An antibody Fv against archaeal RNA polymerase subunit H

The binder covered a highly charged surface of subunit H of the archaeal DNA-directed RNA polymerase. This surface ran from a helix bearing acidic side chains, through a loop with an arginine, to a short helix of lysine and glutamines and the neighbouring strands. All structures and binding effects described here came from computation, and none from measurement.

Target sequence: MPDGGKIDVSLNNLVPKHEVISKSEEDKLLEAIGIRKQQLPKLKVTDPQCKLLGAKIGDVVKISRTDMGPNYYYRRVVK

Starting design: VH: QVQLQQSGAELMKPGASVKISCKATGYTFTDSIMEWVKQRPGHGLEWIGEIDTETGRIHYNEKFKGKATFTADKSSNTAYMQLSSLTSEDSAVYYCAREDLTDDIFIDYWGQGTSVTVSS VL: DIKMTQSPSSMYASLGERVTITCKASQDIDDYLNWFQQKPGKSPKTLIYRASNLADGVPSRFSGSGSGQDYSLTISSLEYEDMGIYYCLQDKSIRLTFGSGTKLEIK

Predicted starting complex, target first:
Amino acid sequence: MPDGGKIDVSLNNLVPKHEVISKSEEDKLLEAIGIRKQQLPKLKVTDPQCKLLGAKIGDVVKISRTDMGPNYYYRRVVK
Amino acid sequence: QVQLQQSGAELMKPGASVKISCKATGYTFTDSIMEWVKQRPGHGLEWIGEIDTETGRIHYNEKFKGKATFTADKSSNTAYMQLSSLTSEDSAVYYCAREDLTDDIFIDYWGQGTSVTVSS
Amino acid sequence: DIKMTQSPSSMYASLGERVTITCKASQDIDDYLNWFQQKPGKSPKTLIYRASNLADGVPSRFSGSGSGQDYSLTISSLEYEDMGIYYCLQDKSIRLTFGSGTKLEIK
Repeated sequence: MPDGGKIDVSLNNLVPKHEVISKSEEDKLLEAIGIRKQQLPKLKVTDPQCKLLGAKIGDVVKISRTDMGPNYYYRRVVK
Repeated sequence: QVQLQQSGAELMKPGASVKISCKATGYTFTDSIMEWVKQRPGHGLEWIGEIDTETGRIHYNEKFKGKATFTADKSSNTAYMQLSSLTSEDSAVYYCAREDLTDDIFIDYWGQGTSVTVSS
Repeated sequence: DIKMTQSPSSMYASLGERVTITCKASQDIDDYLNWFQQKPGKSPKTLIYRASNLADGVPSRFSGSGSGQDYSLTISSLEYEDMGIYYCLQDKSIRLTFGSGTKLEIK
């Protein structure tokens, strides 16, 4: 487990970290990968993870999977 | 009921500018992207560009860069397109259309269209 | 830009006929393909989104099919109210592009 001296995530590593990204980060993401926001995979606003985050429809949620290597997934919150 | 109400027809002189409005009702304005489309008689539909009404992020068709300018006013739920340096080639019907970010459907509602006629 | 080649440019068909309109993209658009109908003097109306999904309020005689670069709109049994111009549109890329349109007239 090559952890280059970073934050210890062992306390809750069974649940991927979910976070709402800022509109600035969203703009940079979409520009960098050259896709339309509508092309992001969806996450229902009623999903328990959205409730926990206070996520709103139209937000983009970043999902970090550190237990299997540094992978980031993005989902667009919808109805 | 979702409605996009566009401003009325315009008769313009060459070289002038025109600003077309698109007032949205019946939904949360900032949950959408507003698309702008040009239609010349006999020429079909042509995409001008889009604006994300929450962030102000704009994408223009390169053909219309410098010709069209988009803005959105959250307080009045109104999107605007300004066309500058008008020529006879700008004579067309212009549509606004909503892309609903809360759903999978692309464009689900269109404005009624705004006719712009540029005299020669 | 992704080019959309729509055919035919115009056609005549009889009431009750099965009508098929095609649209070919210059590259794979992964079902990001939409169909619109425009009647004279009216705004366009969405018929099909994501290649095959029927928009609300659209009669079931309309259907969409295809994948990759090749897509079709089918009217299973043509009615008088179906006369108009049909457009495809890809929303795969940031720069949206329409097909040139198909004018459908009834004999």

Numbering runs sequentially along each chain and follows no antibody scheme. At the start, heavy-chain CDR-H2 faced the target's acidic helix, CDR-H3 reached from the short helix to the strands, and the light chain lay along the target from Gly34 to Gln39. Target Arg36 formed salt bridges with heavy-chain Glu35, Glu50 and Glu99 and light-chain Asp91. Each variant was made from the running best, initially this design, and compared with it.

Heavy-chain p.Arg57Asp + p.Phe106Tyr with light-chain p.Lys92Tyr ranked worse and was dropped. Arg57 had formed salt bridges with target Asp27 and Glu31, Phe106 had grazed target Arg36, and the Lys92 backbone had hydrogen-bonded to target Gln39. The variant could not be placed reliably, so its contacts were unknown. An aspartate facing an acidic helix was a plausible liability, but it was not tested alone.

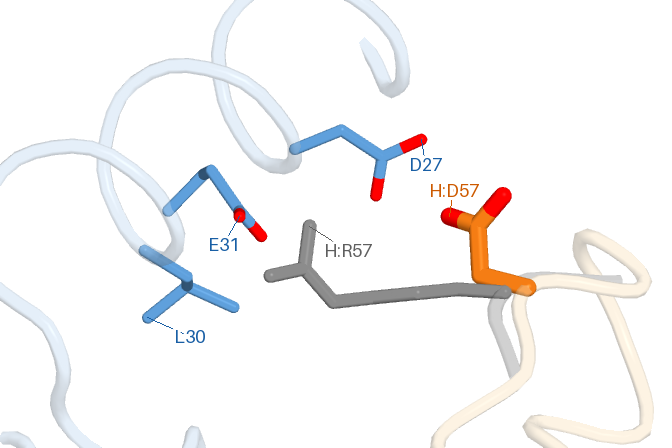
Heavy-chain p.Arg57Asp laid onto the earlier pose near target Asp27, Leu30 and Glu31, with the old side chain gray, the new one orange and target residues blue. The close-ups each come from a single predicted structure, whose polar contacts are dashed; the text goes by what most predictions agree on, which may be fewer bonds.

Heavy-chain p.Leu101Pro with light-chain p.Ile94Val scored about level with the running best and was not kept. Leu101 had rested against target Lys37 and Gln38, with a backbone hydrogen bond to Arg76; proline, which has no amide hydrogen, kept only the Lys37 contact. Residue 94 shifted from target Gly34 to Ile35 and gained a backbone hydrogen bond to Arg36. Gains and losses, here and elsewhere, may have cancelled.

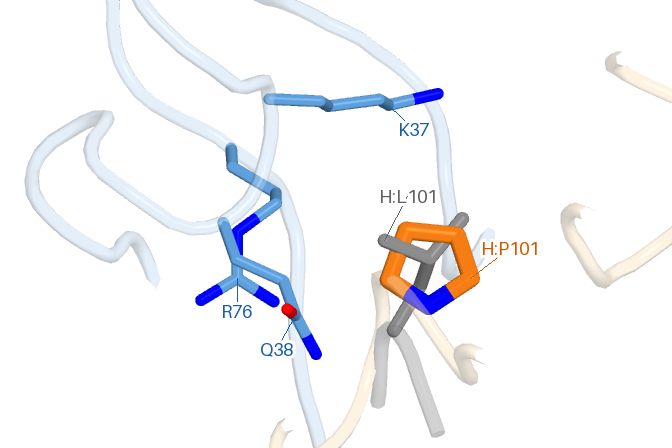
Heavy-chain p.Leu101Pro with target Lys37, Gln38 and Arg76.

Light-chain p.Lys92Leu + p.Leu96Tyr scored below the running best and was discarded. Lys92 had bonded to target Gln39 through its backbone, and Leu96 had lain against target Arg36. No trustworthy pose emerged, so crowding of the arginine by the larger tyrosine remained only a guess.

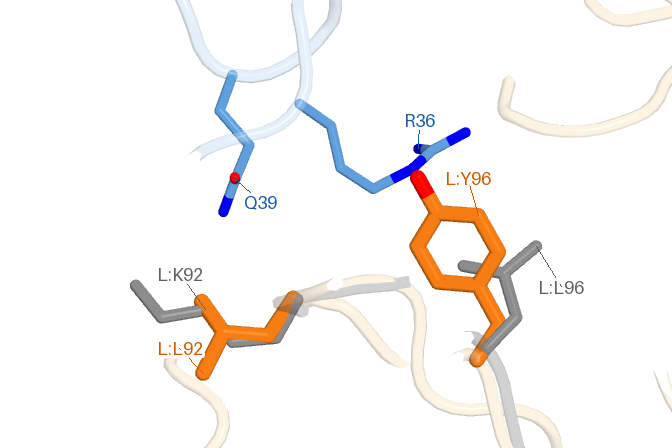
Light-chain p.Leu96Tyr + p.Lys92Leu laid onto the earlier pose, with target Arg36 and Gln39.

With heavy-chain p.Asp31Thr and light-chain p.Tyr32Arg, the ranking was essentially unchanged, and the starting design stayed. Asp31 had only brushed target Ile57, and threonine made no lasting contact. Arg32 lay against target Gln39 as the tyrosine had, suggesting that a long side chain could stand in for the ring.

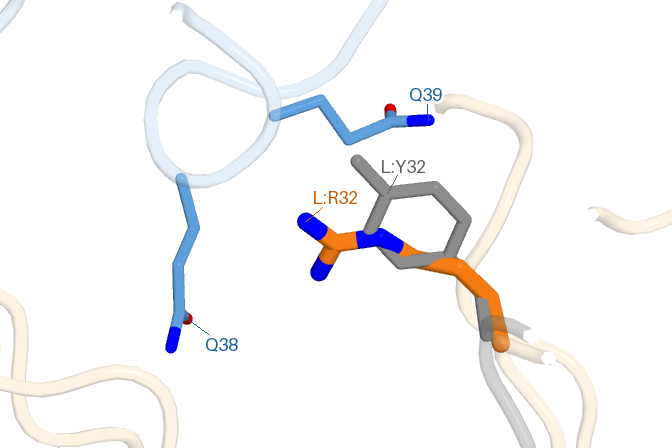
Light-chain p.Tyr32Arg with target Gln38 and Gln39.

Light-chain p.Asp30Ser + p.Tyr32Trp ranked better and became the running best. Residue 30 had no stable contact with the target before or after, while tryptophan took over the packing against target Gln39. A broader ring may have covered the glutamine more fully, or removing a charge may have helped. The contacts did not settle which.

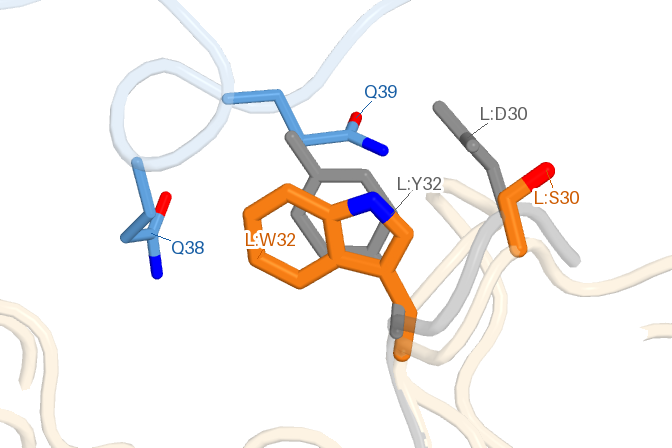
Light-chain p.Tyr32Trp + p.Asp30Ser with target Gln38 and Gln39.

Heavy-chain p.Asp52Arg scored far above the running best and replaced it. The aspartate had formed a salt bridge with target Lys37 but sat close to the like charge of Glu26. Arginine formed salt bridges with target Glu26 and Asp27 and lay against Lys23, while nearby heavy-chain Thr55 and His59 gained hydrogen bonds to target Asp27 and Glu31. Matching the helix's negative charge apparently outweighed bringing a positive charge near Lys37.

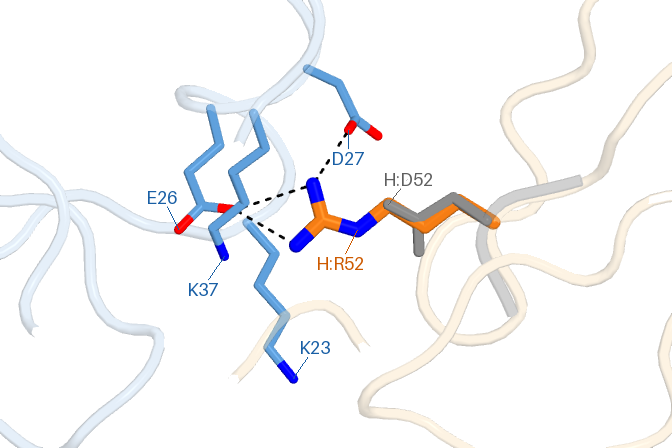
Heavy-chain p.Asp52Arg, with the old binder laid onto the new pose, beside target Lys23, Glu26, Asp27 and Lys37.

Heavy-chain p.Thr53Pro + p.Asp100Glu with light-chain p.Trp32Tyr ranked better, and all three were carried forward. The restored tyrosine packed against target Gln38 and Gln39, as tryptophan had, and added a hydrogen bond to the Gln38 backbone. Neither Pro53 nor Glu100 touched the target steadily, though Asp100 had grazed Gln38. In CDR-H3, the backbones of Leu101 and Asp103 gained hydrogen bonds to target Lys37 and Arg76, while Asp104 lost its salt bridge to target Lys42. The loops may have settled differently, but no one substitution could be credited.

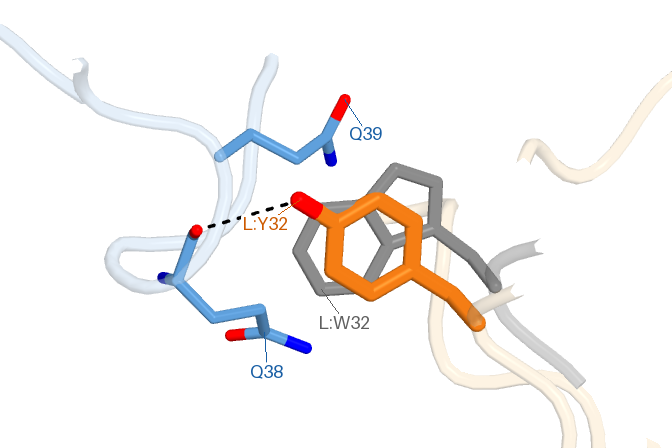
Light-chain p.Trp32Tyr with target Gln38 and Gln39.

Light-chain p.Leu96Ile made no real difference to the ranking, and leucine was retained. Both isomers lay against target Arg36, and light-chain Ser93 gained a backbone hydrogen bond to that residue. The position seemed to accept either aliphatic shape.

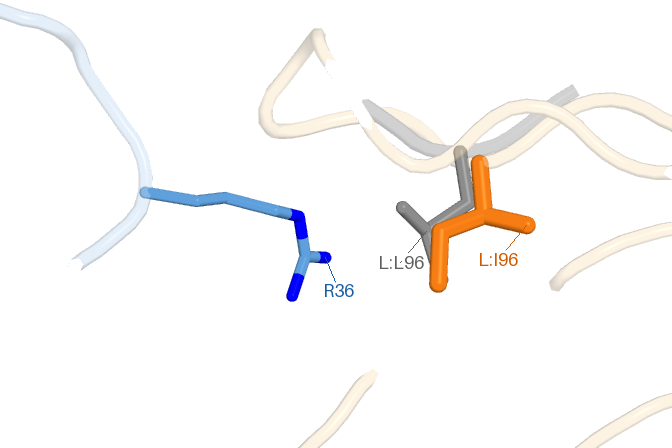
Light-chain p.Leu96Ile with target Arg36.

The reversion heavy-chain p.Arg52Asp ranked far worse and was rejected. The salt bridges to target Glu26 and Asp27 vanished, and the aspartate, although paired with target Lys23, sat near the negative Asp27. This supported the inference that the helix's acids mattered more here than the nearby lysines.

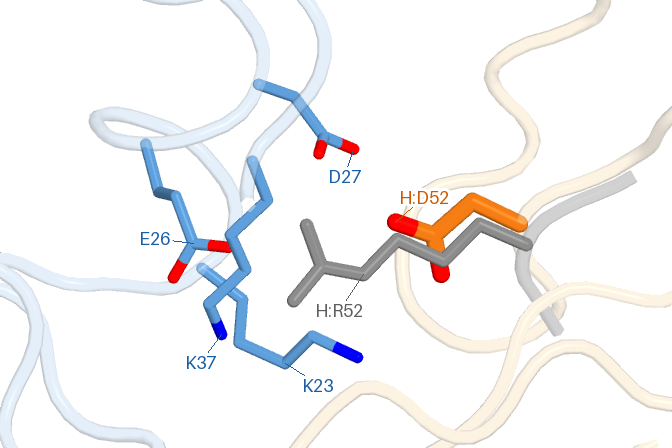
Heavy-chain p.Arg52Asp with target Lys23, Glu26, Asp27 and Lys37.

Heavy-chain p.Glu35Val scored on a par with the running best and was not adopted. Valine gave up the salt bridge to target Arg36 and made no steady contact of its own. Other acids around the arginine may have sufficed, perhaps helped by new contacts from heavy-chain Thr102 to target Gly58 and from the light-chain Ser93 backbone to Arg36.

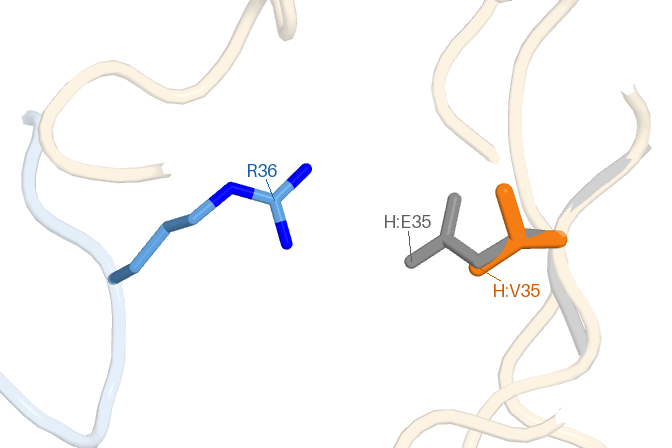
Heavy-chain p.Glu35Val with target Arg36.

Heavy-chain p.Glu99Trp + p.Ile105His scored below the running best, which stood. Tryptophan exchanged a salt bridge with target Arg36 for packing against Arg36 and Gln38. Histidine touched target Lys37, Gln38 and Arg76, just as isoleucine had. The lost charge pairing was a likely cost, though the more polar histidine could also have contributed.

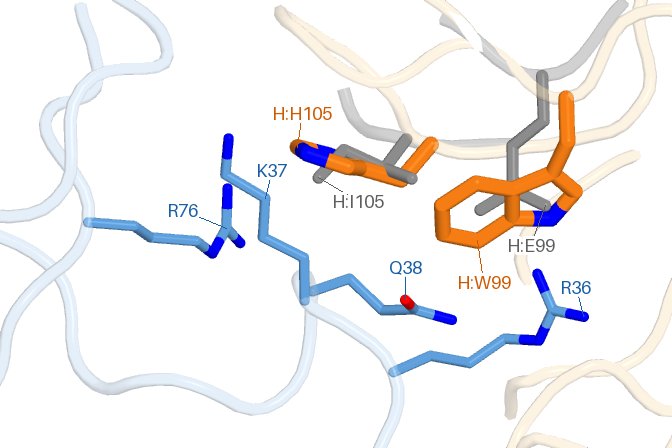
Heavy-chain p.Ile105His + p.Glu99Trp with target Arg36, Lys37, Gln38 and Arg76.

On its own, heavy-chain p.Glu99Asp ranked worse and was set aside. Aspartate kept the salt bridge to target Arg36 and added a hydrogen bond to Gln38. However, despite some gains elsewhere, the backbone bonds from heavy-chain Leu101 and Asp103 to target Lys37 and Arg76 disappeared. A side chain one methylene shorter may have reached the arginine only by shifting the loop.

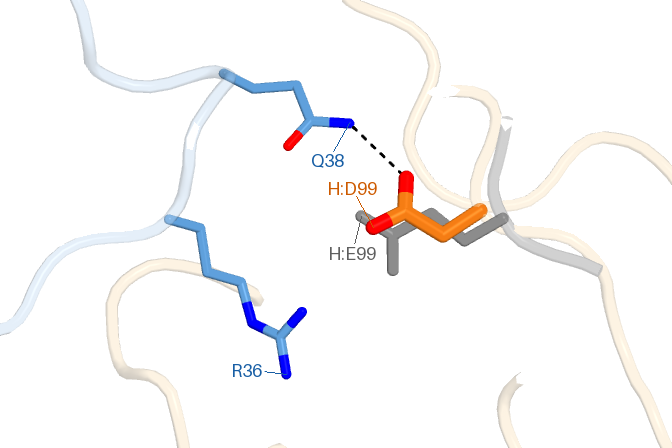
Heavy-chain p.Glu99Asp with target Arg36 and Gln38.

Heavy-chain p.Arg52Ser scored below the running best, so arginine stayed. Serine made only glancing contact with target Asp27 and could not replace the salt bridges to Glu26 and Asp27. The drop was smaller than with aspartate, consistent with a neutral residue losing the attraction without adding repulsion.

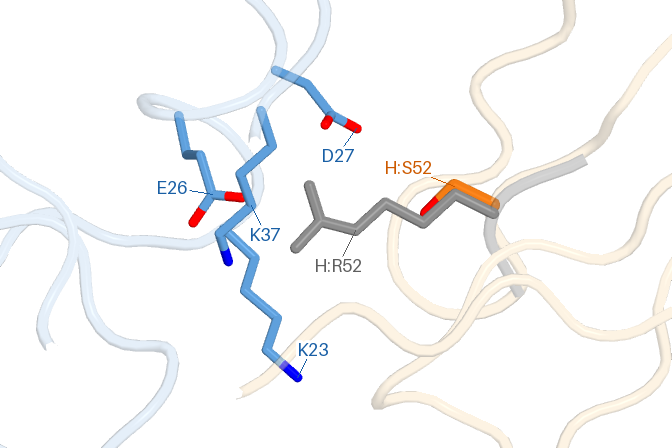
Heavy-chain p.Arg52Ser with target Lys23, Glu26, Asp27 and Lys37.

Heavy-chain p.Thr102Val + p.Asp103Phe ranked far worse and was abandoned. Valine packed against target Ile57, which threonine had only skimmed. Asp103 had touched Ile57 and hydrogen-bonded to target Arg76 and the Lys79 backbone, whereas phenylalanine merely brushed target Gln38. Heavy-chain Leu101 and Ile105 also lost contacts with the short helix. The hydrophobic pair probably unseated the loop, and new salt bridges from heavy-chain Asp104 to target Lys42 and Arg76 did not compensate.

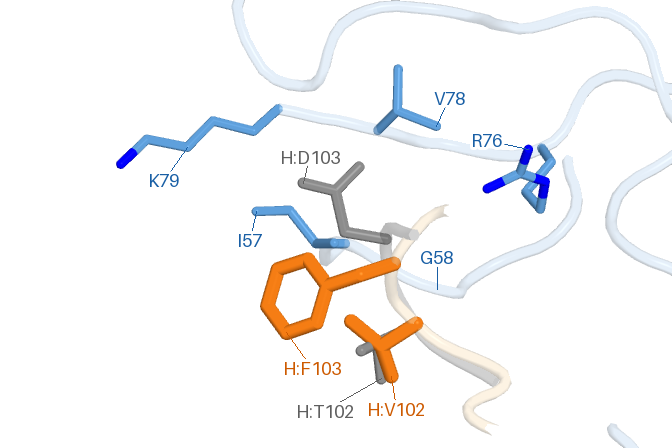
Heavy-chain p.Asp103Phe + p.Thr102Val with target Ile57, Gly58, Arg76, Val78 and Lys79.

Heavy-chain p.Arg52Lys + p.Glu99Arg with light-chain p.Tyr32Val scored far below the running best and was not kept. Lysine preserved the salt bridges to target Glu26 and Asp27. Arg99, however, put a positive charge beside target Arg36, which also lost its pairing with heavy-chain Glu35. Val32 still touched target Gln38 but lost the hydrogen bond and the Gln39 contact. Repulsion at Arg36 was a plausible cause, though not an isolated one.

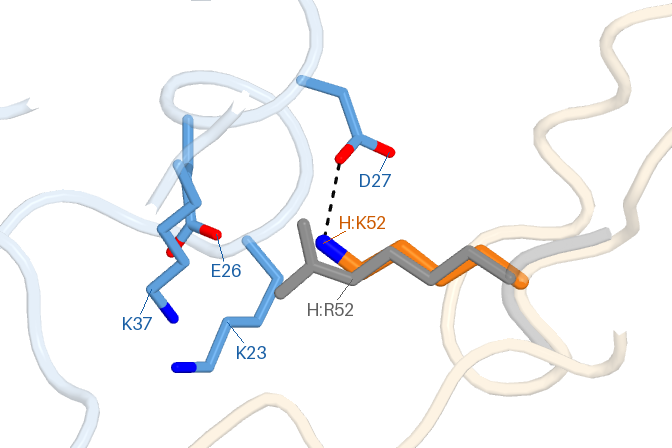
Heavy-chain p.Arg52Lys with target Lys23, Glu26, Asp27 and Lys37.

Heavy-chain p.Glu50Asn + p.Arg52Lys ranked far worse, leaving the running best in place. Lysine again paired with target Glu26 and Asp27, while asparagine lost the Glu50 salt bridge to target Arg36 and found no other partner. That loss may have been decisive, but lysine was never tried alone and may have been a poor substitute for arginine's broad guanidinium group.

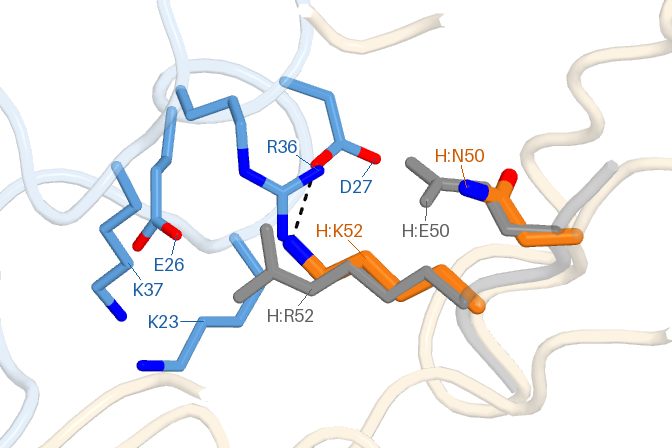
Heavy-chain p.Arg52Lys + p.Glu50Asn with target Lys23, Glu26, Asp27, Arg36 and Lys37.

Heavy-chain p.Arg52Asn + p.Leu101Trp + p.Asp103Tyr scored far below the running best and was dropped. Asparagine offered only a hydrogen bond to target Asp27 in place of the salt bridges. Trp101 still lay against target Lys37, but its backbone bond moved to Arg76. Tyr103 kept its backbone bond to Arg76 and touched target Lys79 without hydrogen-bonding to it. Heavy-chain Ile105 lost its packing, so lost charge and added bulk may both have hurt.

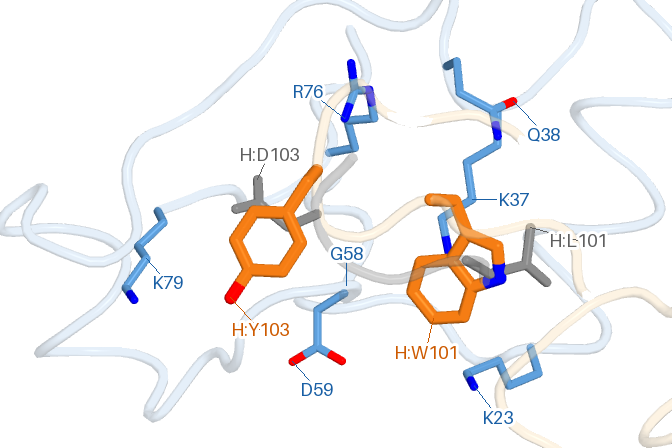
Heavy-chain p.Leu101Trp + p.Asp103Tyr with target Lys23, Lys37, Gln38, Gly58, Asp59, Arg76 and Lys79.

Heavy-chain p.Thr55Lys + p.Leu101Phe ranked far worse and was rejected. Threonine had touched target Lys23 and hydrogen-bonded to Asp27; lysine kept only the contact with Lys23, a residue of like charge. Phenylalanine stayed against target Lys37 but lost the backbone bond. Either loss could have mattered, and the acidic helix evidently did not reward every added positive charge.

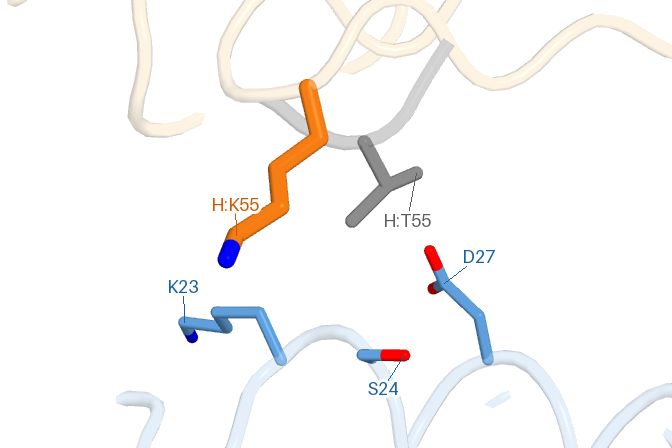
Heavy-chain p.Thr55Lys with target Lys23, Ser24 and Asp27.

The best design overall carried heavy-chain p.Asp52Arg + p.Thr53Pro + p.Asp100Glu and light-chain p.Asp30Ser, with light-chain position 32 back at tyrosine. It ranked far better than the start, and its interface was predicted with confidence.

Final design: VH: QVQLQQSGAELMKPGASVKISCKATGYTFTDSIMEWVKQRPGHGLEWIGEIRPETGRIHYNEKFKGKATFTADKSSNTAYMQLSSLTSEDSAVYYCAREELTDDIFIDYWGQGTSVTVSS VL: DIKMTQSPSSMYASLGERVTITCKASQDISDYLNWFQQKPGKSPKTLIYRASNLADGVPSRFSGSGSGQDYSLTISSLEYEDMGIYYCLQDKSIRLTFGSGTKLEIK

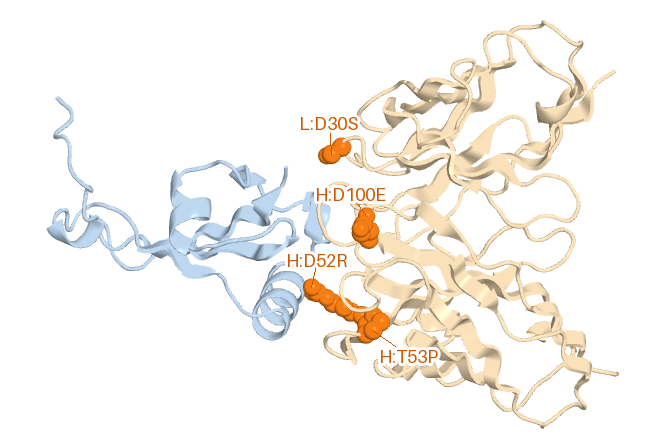
The whole final complex, with the target pale blue, the binder pale orange and side chains that differ from the start as orange spheres.

The predictions most clearly favored arginine at heavy-chain 52, facing target Glu26 and Asp27; serine there was worse and aspartate far worse. Heavy-chain Thr55, Arg57 and His59 completed the contact with this helix, although their individual worth was not established. Around target Arg36, the predictions favored glutamate at heavy-chain 99, where length seemed to count as well as charge, and probably at heavy-chain 50, while Glu35 was dispensable. Leucine or isoleucine at light-chain 96 suited the same arginine.

Elsewhere, the favored design used light-chain Tyr32 against target Gln38 and Gln39, and heavy-chain Leu101, Asp103 and Ile105 to span the short helix and strands through modest side chains and backbone hydrogen bonds. On evidence from combined substitutions, the predictions argued against aromatic residues at heavy-chain 101 or 103, lysine at heavy-chain 55 and a positive charge beside target Arg36. Overall, they favored bases aimed at the acidic helix, acids around Arg36 and a CDR-H3 that kept its backbone close to the target.